Mutations in a nanobody directed against the VHS1009 protein

Target, the VHS1009 protein: MLNQKWRELIKKHTGEDVKAFTVGDNQLLVKVSDMFQGLNVMGFFTEQGKTIDVREDGLLITLD

Starting nanobody, numbered sequentially along the chain: EVQLVESGGGLVQPGGSLRLSCAASGRISSFNLLAWYRQAPGKGRELVAGILPRDVTMYADSVKGRFTISRDNAKNTLYLQMNSLRPEDTAVYYCAAFRPPRPGYYSIRRDDMNYWGQGTLVTVSS

This is the structural model for those sequences.
Amino acid sequence: MLNQKWRELIKKHTGEDVKAFTVGDNQLLVKVSDMFQGLNVMGFFTEQGKTIDVREDGLLITLD
Amino acid sequence: EVQLVESGGGLVQPGGSLRLSCAASGRISSFNLLAWYRQAPGKGRELVAGILPRDVTMYADSVKGRFTISRDNAKNTLYLQMNSLRPEDTAVYYCAAFRPPRPGYYSIRRDDMNYWGQGTLVTVSS
């Protein structure tokens, strides 16, 4: 499943074990528990050129 | 090699504003994460705000809506605009910069930033 692939990559690259949920066709909502986890996940995705919307309910990543 | 030097700290009354600056001797555009931390007397150092490429930002809940992190790559400077200051914002504020050891590998812990400034004291008191 798409969210499981991304959760595994996040864990591999940041060490963070996060909840993630597929949104629509090409977005991932990542739940973060603290600022370090948030910045680590954001760093991983921004380095890949993904768009991030920082929301109160998590980080909304556009994967395409 | 990069050196970071903070300025703009001082004494301010509650409800006031300050703008902190962090001048870098190297190119701040070369870092993947720029951040402000603070350390209050008798407490651990805490992350206050971070800024990533394309100006993606994140804030601690305690400062959200009152503080704004920004950068000016041409001036090689990171900023923290602090509004509606409260006594609990009293701390030494540090700027910091991080570059992952491998592309895409972010495992930032409290003390893992590559470069730190010396700190600037902000005191919020009557």

All structures and binding effects described here were inferred by computation, and none was observed experimentally.

The first candidate carried G104Y and S107Y in the nanobody's CDR3, where the G104 backbone had hydrogen-bonded to target E47, and S107 to the backbone of target T14. It ranked worse than its parent, the starting design. Both bonds disappeared: Y104 only grazed target H13 and E47, while Y107 rested on target T14 and G15. The rings apparently did not compensate, although neither could be blamed alone.

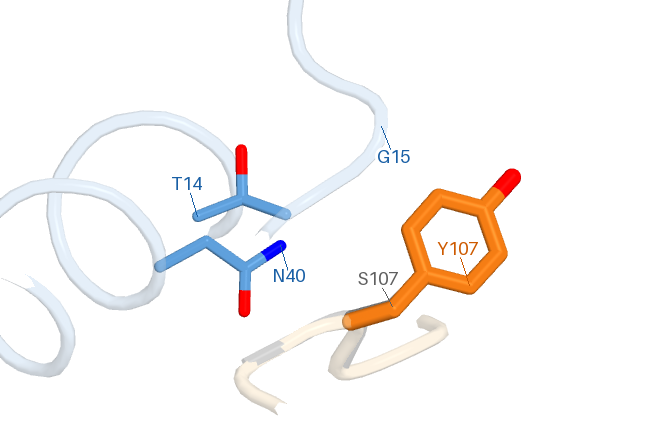
S107Y with target T14, G15 and N40; the old side chain is gray, the new one orange and the target residues blue. Each close-up shows one of several predicted models, with close polar atoms joined by dashes; some don't hold up in repeat predictions, and the text doesn't count them.

I108L and R110A changed two CDR3 residues that lay against target F36, with I108 also touching target N40 and bonding to it through the backbone. Predicted affinity decreased sharply. No reliable binding geometry emerged, so disturbed packing around target F36 was only a plausible explanation.

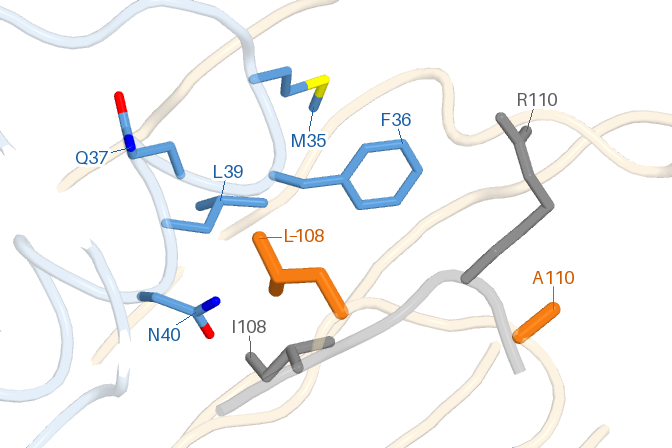
I108L and R110A with target M35, F36, Q37, L39 and N40.

In CDR1, L33G removed a side chain that contacted target L39. This candidate was far inferior by the score and could not be placed on the target with confidence. Glycine offers no side chain for hydrophobic packing and loosens the backbone, and either effect could have mattered.

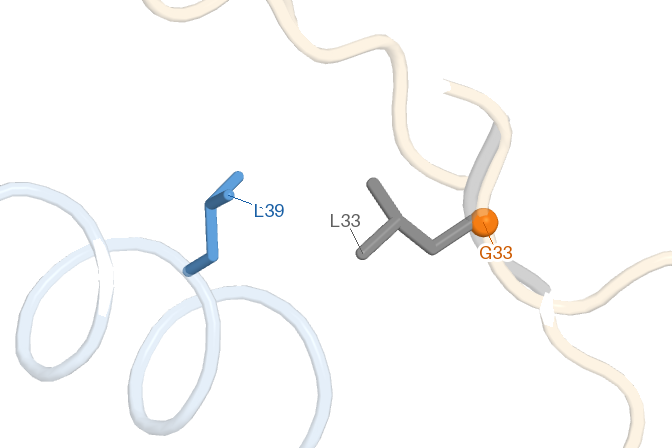
L33G, overlaid on the parent's pose, with target L39.

Y106T replaced a CDR3 tyrosine that covered target N40, G43 and F44 and shared a backbone-to-backbone hydrogen bond with target H13. The candidate ranked far worse. Its binding mode was unresolved, but a short, branched threonine probably could not span the surface that the ring had covered.

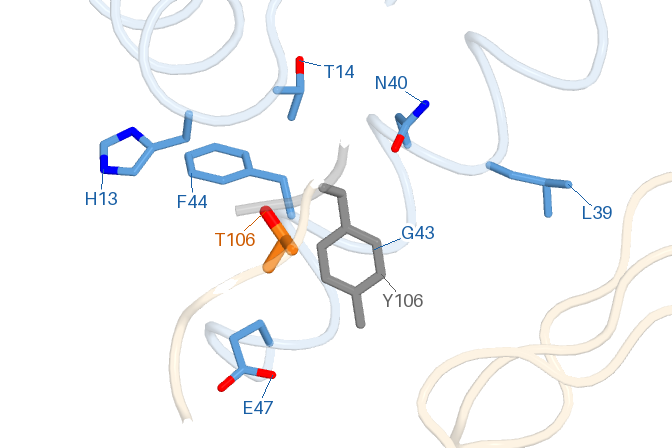
Y106T with target H13, T14, L39, N40, G43, F44 and E47.

S107T added a methyl group to the CDR3 serine that bonded to the backbone of target T14. The ranking was essentially unchanged, and the parent was retained. T107 leaned on target T14 without the hydrogen bond, suggesting a roughly even exchange of interactions.

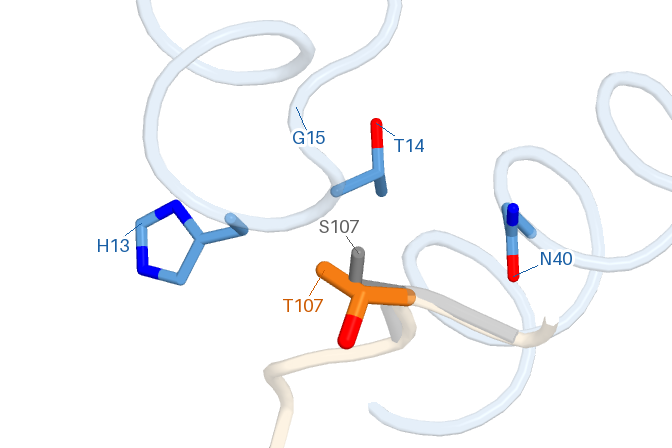
S107T with target H13, T14, G15 and N40.

The next candidate combined N32H in CDR1 with G104N in CDR3. N32 had been in marginal contact with target E47, the hydrogen-bond partner of the G104 backbone. Predicted affinity stayed about level, and neither mutation was kept. H32 brushed target G43 and N104 brushed target H13, so the lost bond to target E47 appeared dispensable in this setting.

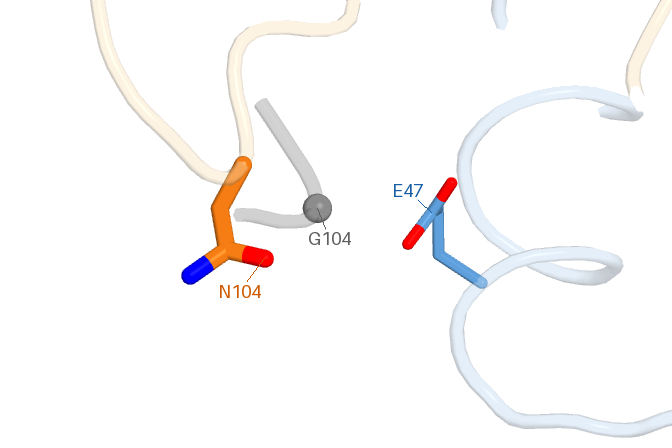
G104N with target E47.

L33W enlarged the CDR1 residue touching target L39, while S107L removed the CDR3 hydroxyl that bonded to target T14. By the score, the pair was far inferior to the parent, and no dependable complex was modelled. Tryptophan may have crowded a site suited to leucine, but its effect was inseparable from that of S107L.

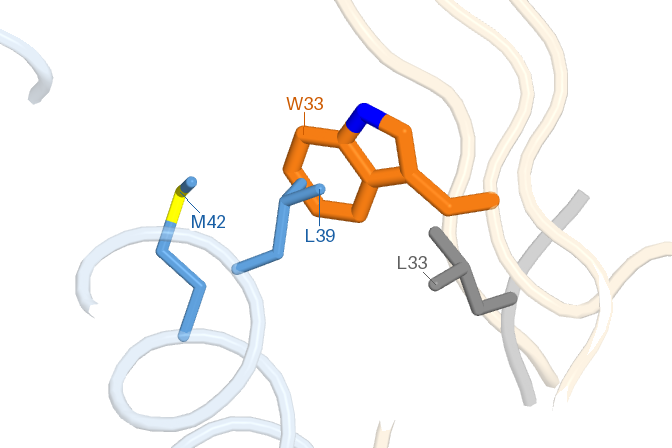
L33W with target L39 and M42.

P100H and R109W altered CDR3, where P100 had skimmed target E47 and R109 had formed a salt bridge with target E16. Predicted affinity decreased. Neither new residue held a stable target contact, and G104 lost its bond to target E47. The missing charge pair or the loss of proline's rigidity may have outweighed a new salt bridge from nanobody R110 to target D34.

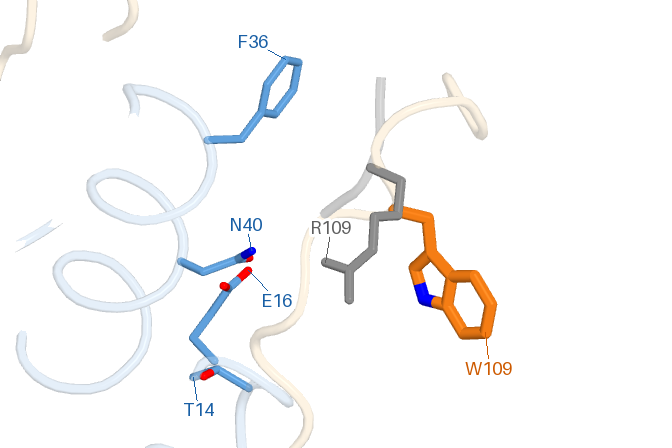
R109W with target T14, E16, F36 and N40.

Y106F removed only the hydroxyl from the CDR3 ring lying over target N40, G43 and F44. This candidate ranked about level with the parent and was not adopted. F106 no longer touched target F44, but kept the backbone bond to H13 and the contacts with N40 and G43. Set beside Y106T, this suggested that the ring mattered more than its hydroxyl.

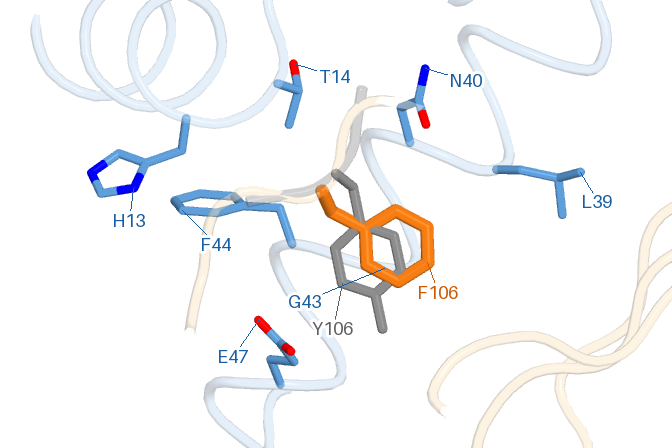
Y106F with target H13, T14, L39, N40, G43, F44 and E47.

In CDR2, L52S put a small polar residue where leucine had met M42 and G43 on a target helix. A large decrease in predicted affinity followed. The nanobody's placement became uncertain, plausibly because serine could not provide a nonpolar partner for the methionine.

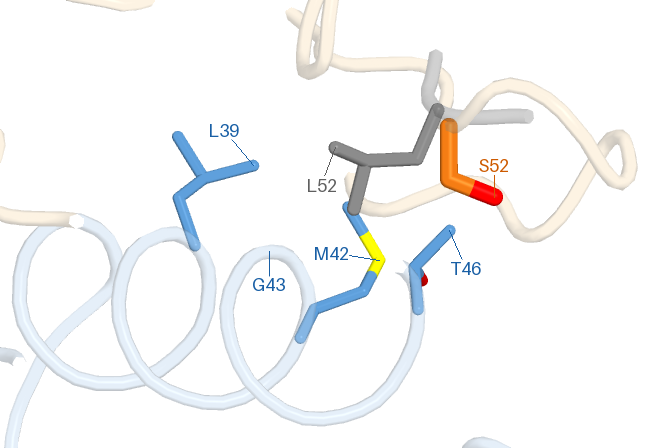
L52S with target L39, M42, G43 and T46.

L52V exchanged the same leucine, against target M42 and G43, for a shorter hydrophobic residue. The candidate ranked better and became the parent. V52 preserved both contacts and added target T46. Nanobody P53 also reached T46, and the G104 backbone bonded to target H13, although R54 lost its bond to the backbone of target K50. Valine may have let CDR2 settle closer to the helix while keeping the nonpolar character that serine lacked.

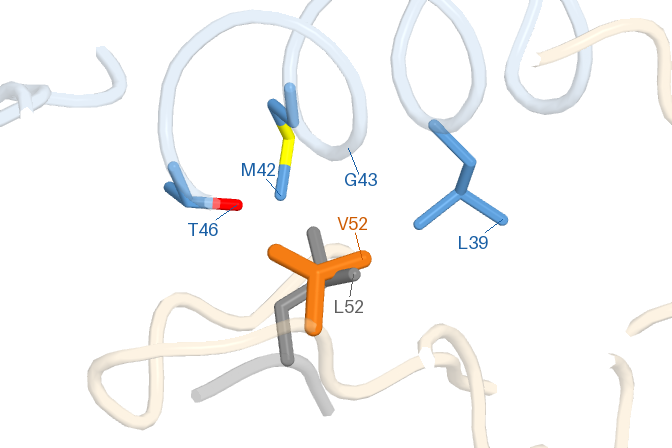
L52V with target L39, M42, G43 and T46.

T57A in CDR2 was then paired with I108L in CDR3. T57 had lightly touched target M42 and V54, and I108 had contacted target F36 and N40. Predicted affinity increased, and both mutations were carried forward. A57 remained peripheral, while L108 kept the contact with target F36 and the backbone bond to N40, but no longer packed against the latter. The P53 backbone gained a hydrogen bond to target T46, a possible source of the gain that could not be assigned to either mutation. Since leucine was accommodated here, R110A became the likelier cause of the earlier decline with I108L, though the parents differed.

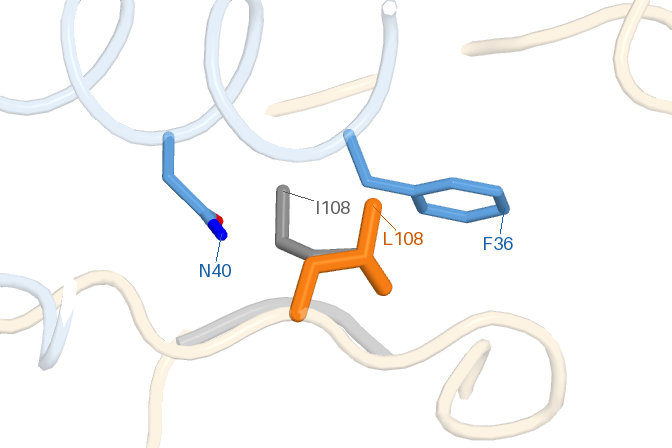
I108L with target F36 and N40.

L108V shortened the CDR3 side chain resting on target F36. There was no appreciable change in rank, so leucine stayed. V108 lost that contact but retained the backbone bond to target N40, which may have been the more important interaction at this position.

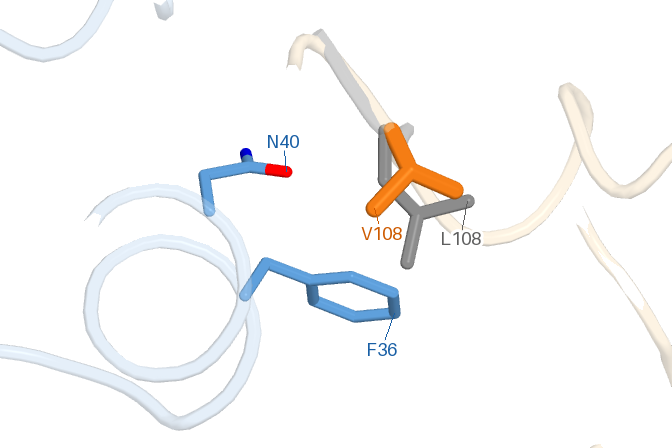
L108V with target F36 and N40.

Y106N substituted an amide for the CDR3 tyrosine, which in this parent touched target G43 and E47 and bonded to the backbone of H13. The result was inferior by the score. N106 kept the bond and the contact with target G43 but did not reach E47, again pointing to the value of a broad ring.

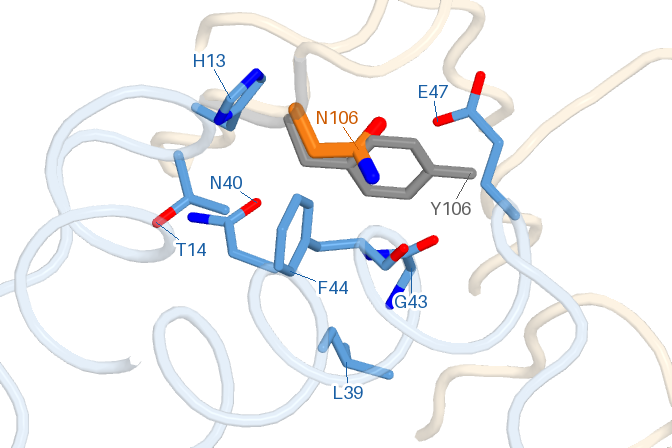
Y106N with target H13, T14, L39, N40, G43, F44 and E47.

Y106S placed serine at the same site, where tyrosine had engaged target H13, G43 and E47. Predicted affinity decreased. S106 made only glancing contact with target H13, and nanobody V52 and P53 lost their packing against target T46. The ring may therefore have helped to seat CDR2 as well.

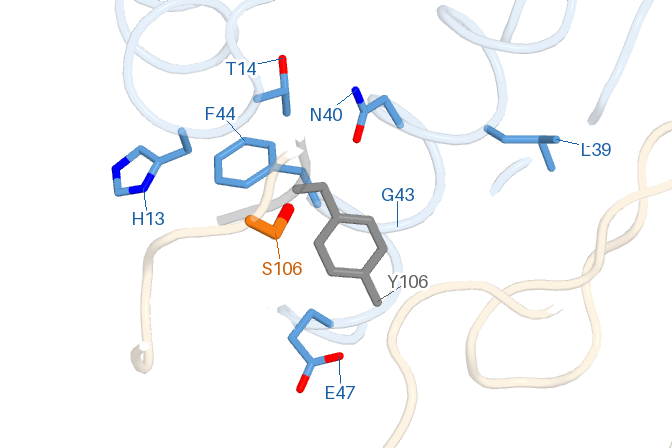
Y106S with target H13, T14, L39, N40, G43, F44 and E47.

G104L gave a side chain to the CDR3 glycine, whose backbone was then bonded to target H13. This candidate was superior by the score and replaced the parent. L104 lay against target F44, E47 and Q48, and its backbone bonded to E47 instead. Leucine probably covered the phenylalanine and the aliphatic parts of the two polar side chains, a patch that neither tyrosine nor asparagine had occupied in the earlier double mutants.

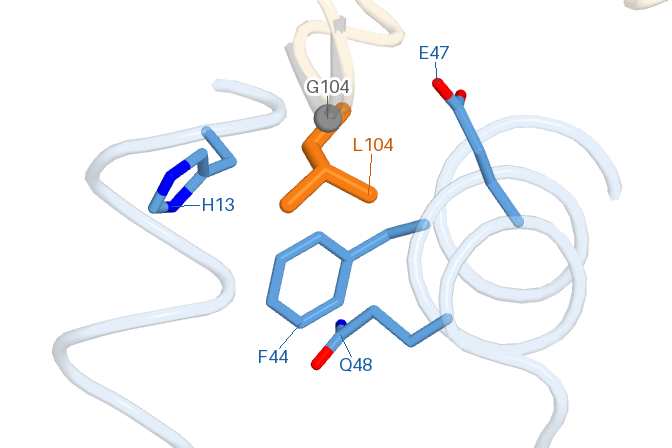
G104L with target H13, F44, E47 and Q48.

P53S and L104G were introduced together. In CDR2, P53 had touched target T46 and E47 and bonded to T46, while L104 in CDR3 had covered target F44, E47 and Q48. The candidate ranked worse. S53 had no persistent target contact, and G104 made only backbone bonds to target H13 and E47. Reversing G104L probably explained at least part of the decline, leaving the proline's share uncertain.

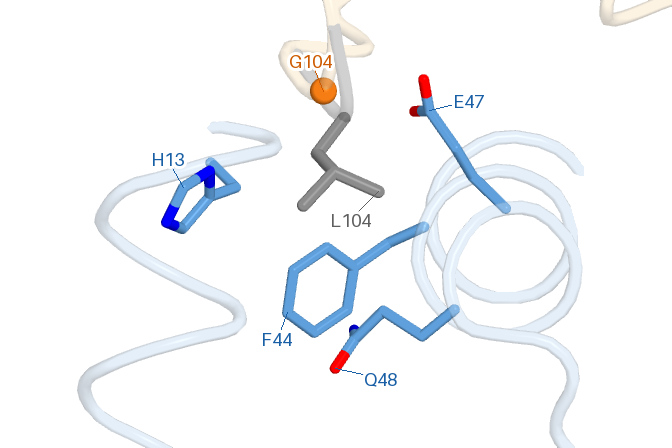
L104G with target H13, F44, E47 and Q48.

Y105G removed the CDR3 ring that sat against target H13. Predicted affinity decreased greatly. G105 scarcely reached the histidine, and nanobody V52, P53 and L104 lost contact with target T46, E47 and F44, respectively. Although M58 and L108 gained packing on target L39 and N40, the spread of the losses suggested that tyrosine had also helped to hold the loop in position.

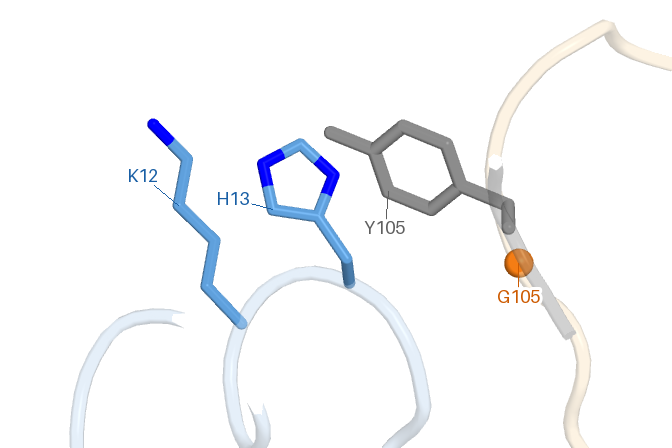
Y105G with target K12 and H13.

The best design carried L52V, T57A, G104L and I108L. It ranked far better than the starting nanobody, and its interface was predicted with confidence.

Final sequence: EVQLVESGGGLVQPGGSLRLSCAASGRISSFNLLAWYRQAPGKGRELVAGIVPRDVAMYADSVKGRFTISRDNAKNTLYLQMNSLRPEDTAVYYCAAFRPPRPLYYSLRRDDMNYWGQGTLVTVSS

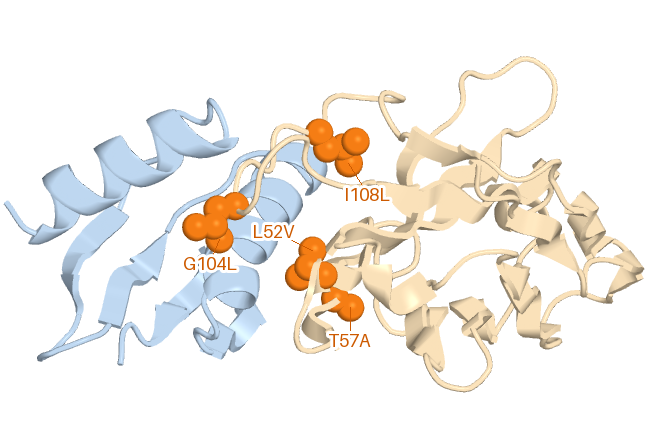
The final complex, with the target pale blue, the nanobody pale orange and the side chains that differ from the start as orange spheres.

Overall, the predictions favored a binder that covered the target's helical surface from M35 to Q48 with moderately sized hydrophobic side chains. These included valine at nanobody position 52 against target M42, G43 and T46, leucine at 104 against target F44, E47 and Q48, and leucine at 33 against target L39. Position 108 accepted several aliphatic residues, each keeping the backbone bond to target N40. Nanobody Y37, L47, R54, V56 and M58 also lined the interface but were never varied.

In CDR3, the predictions favored tyrosine at 105 against target H13 and either tyrosine or phenylalanine at 106 over target G43. Support for keeping nanobody P53, R110 and the salt bridge from R109 to target E16 was less direct, since it came from double mutants, as did the evidence against bulky residues at 33 and 107. The changes most clearly disfavored were glycine at 33 or 105 and small polar side chains at 52 or 106.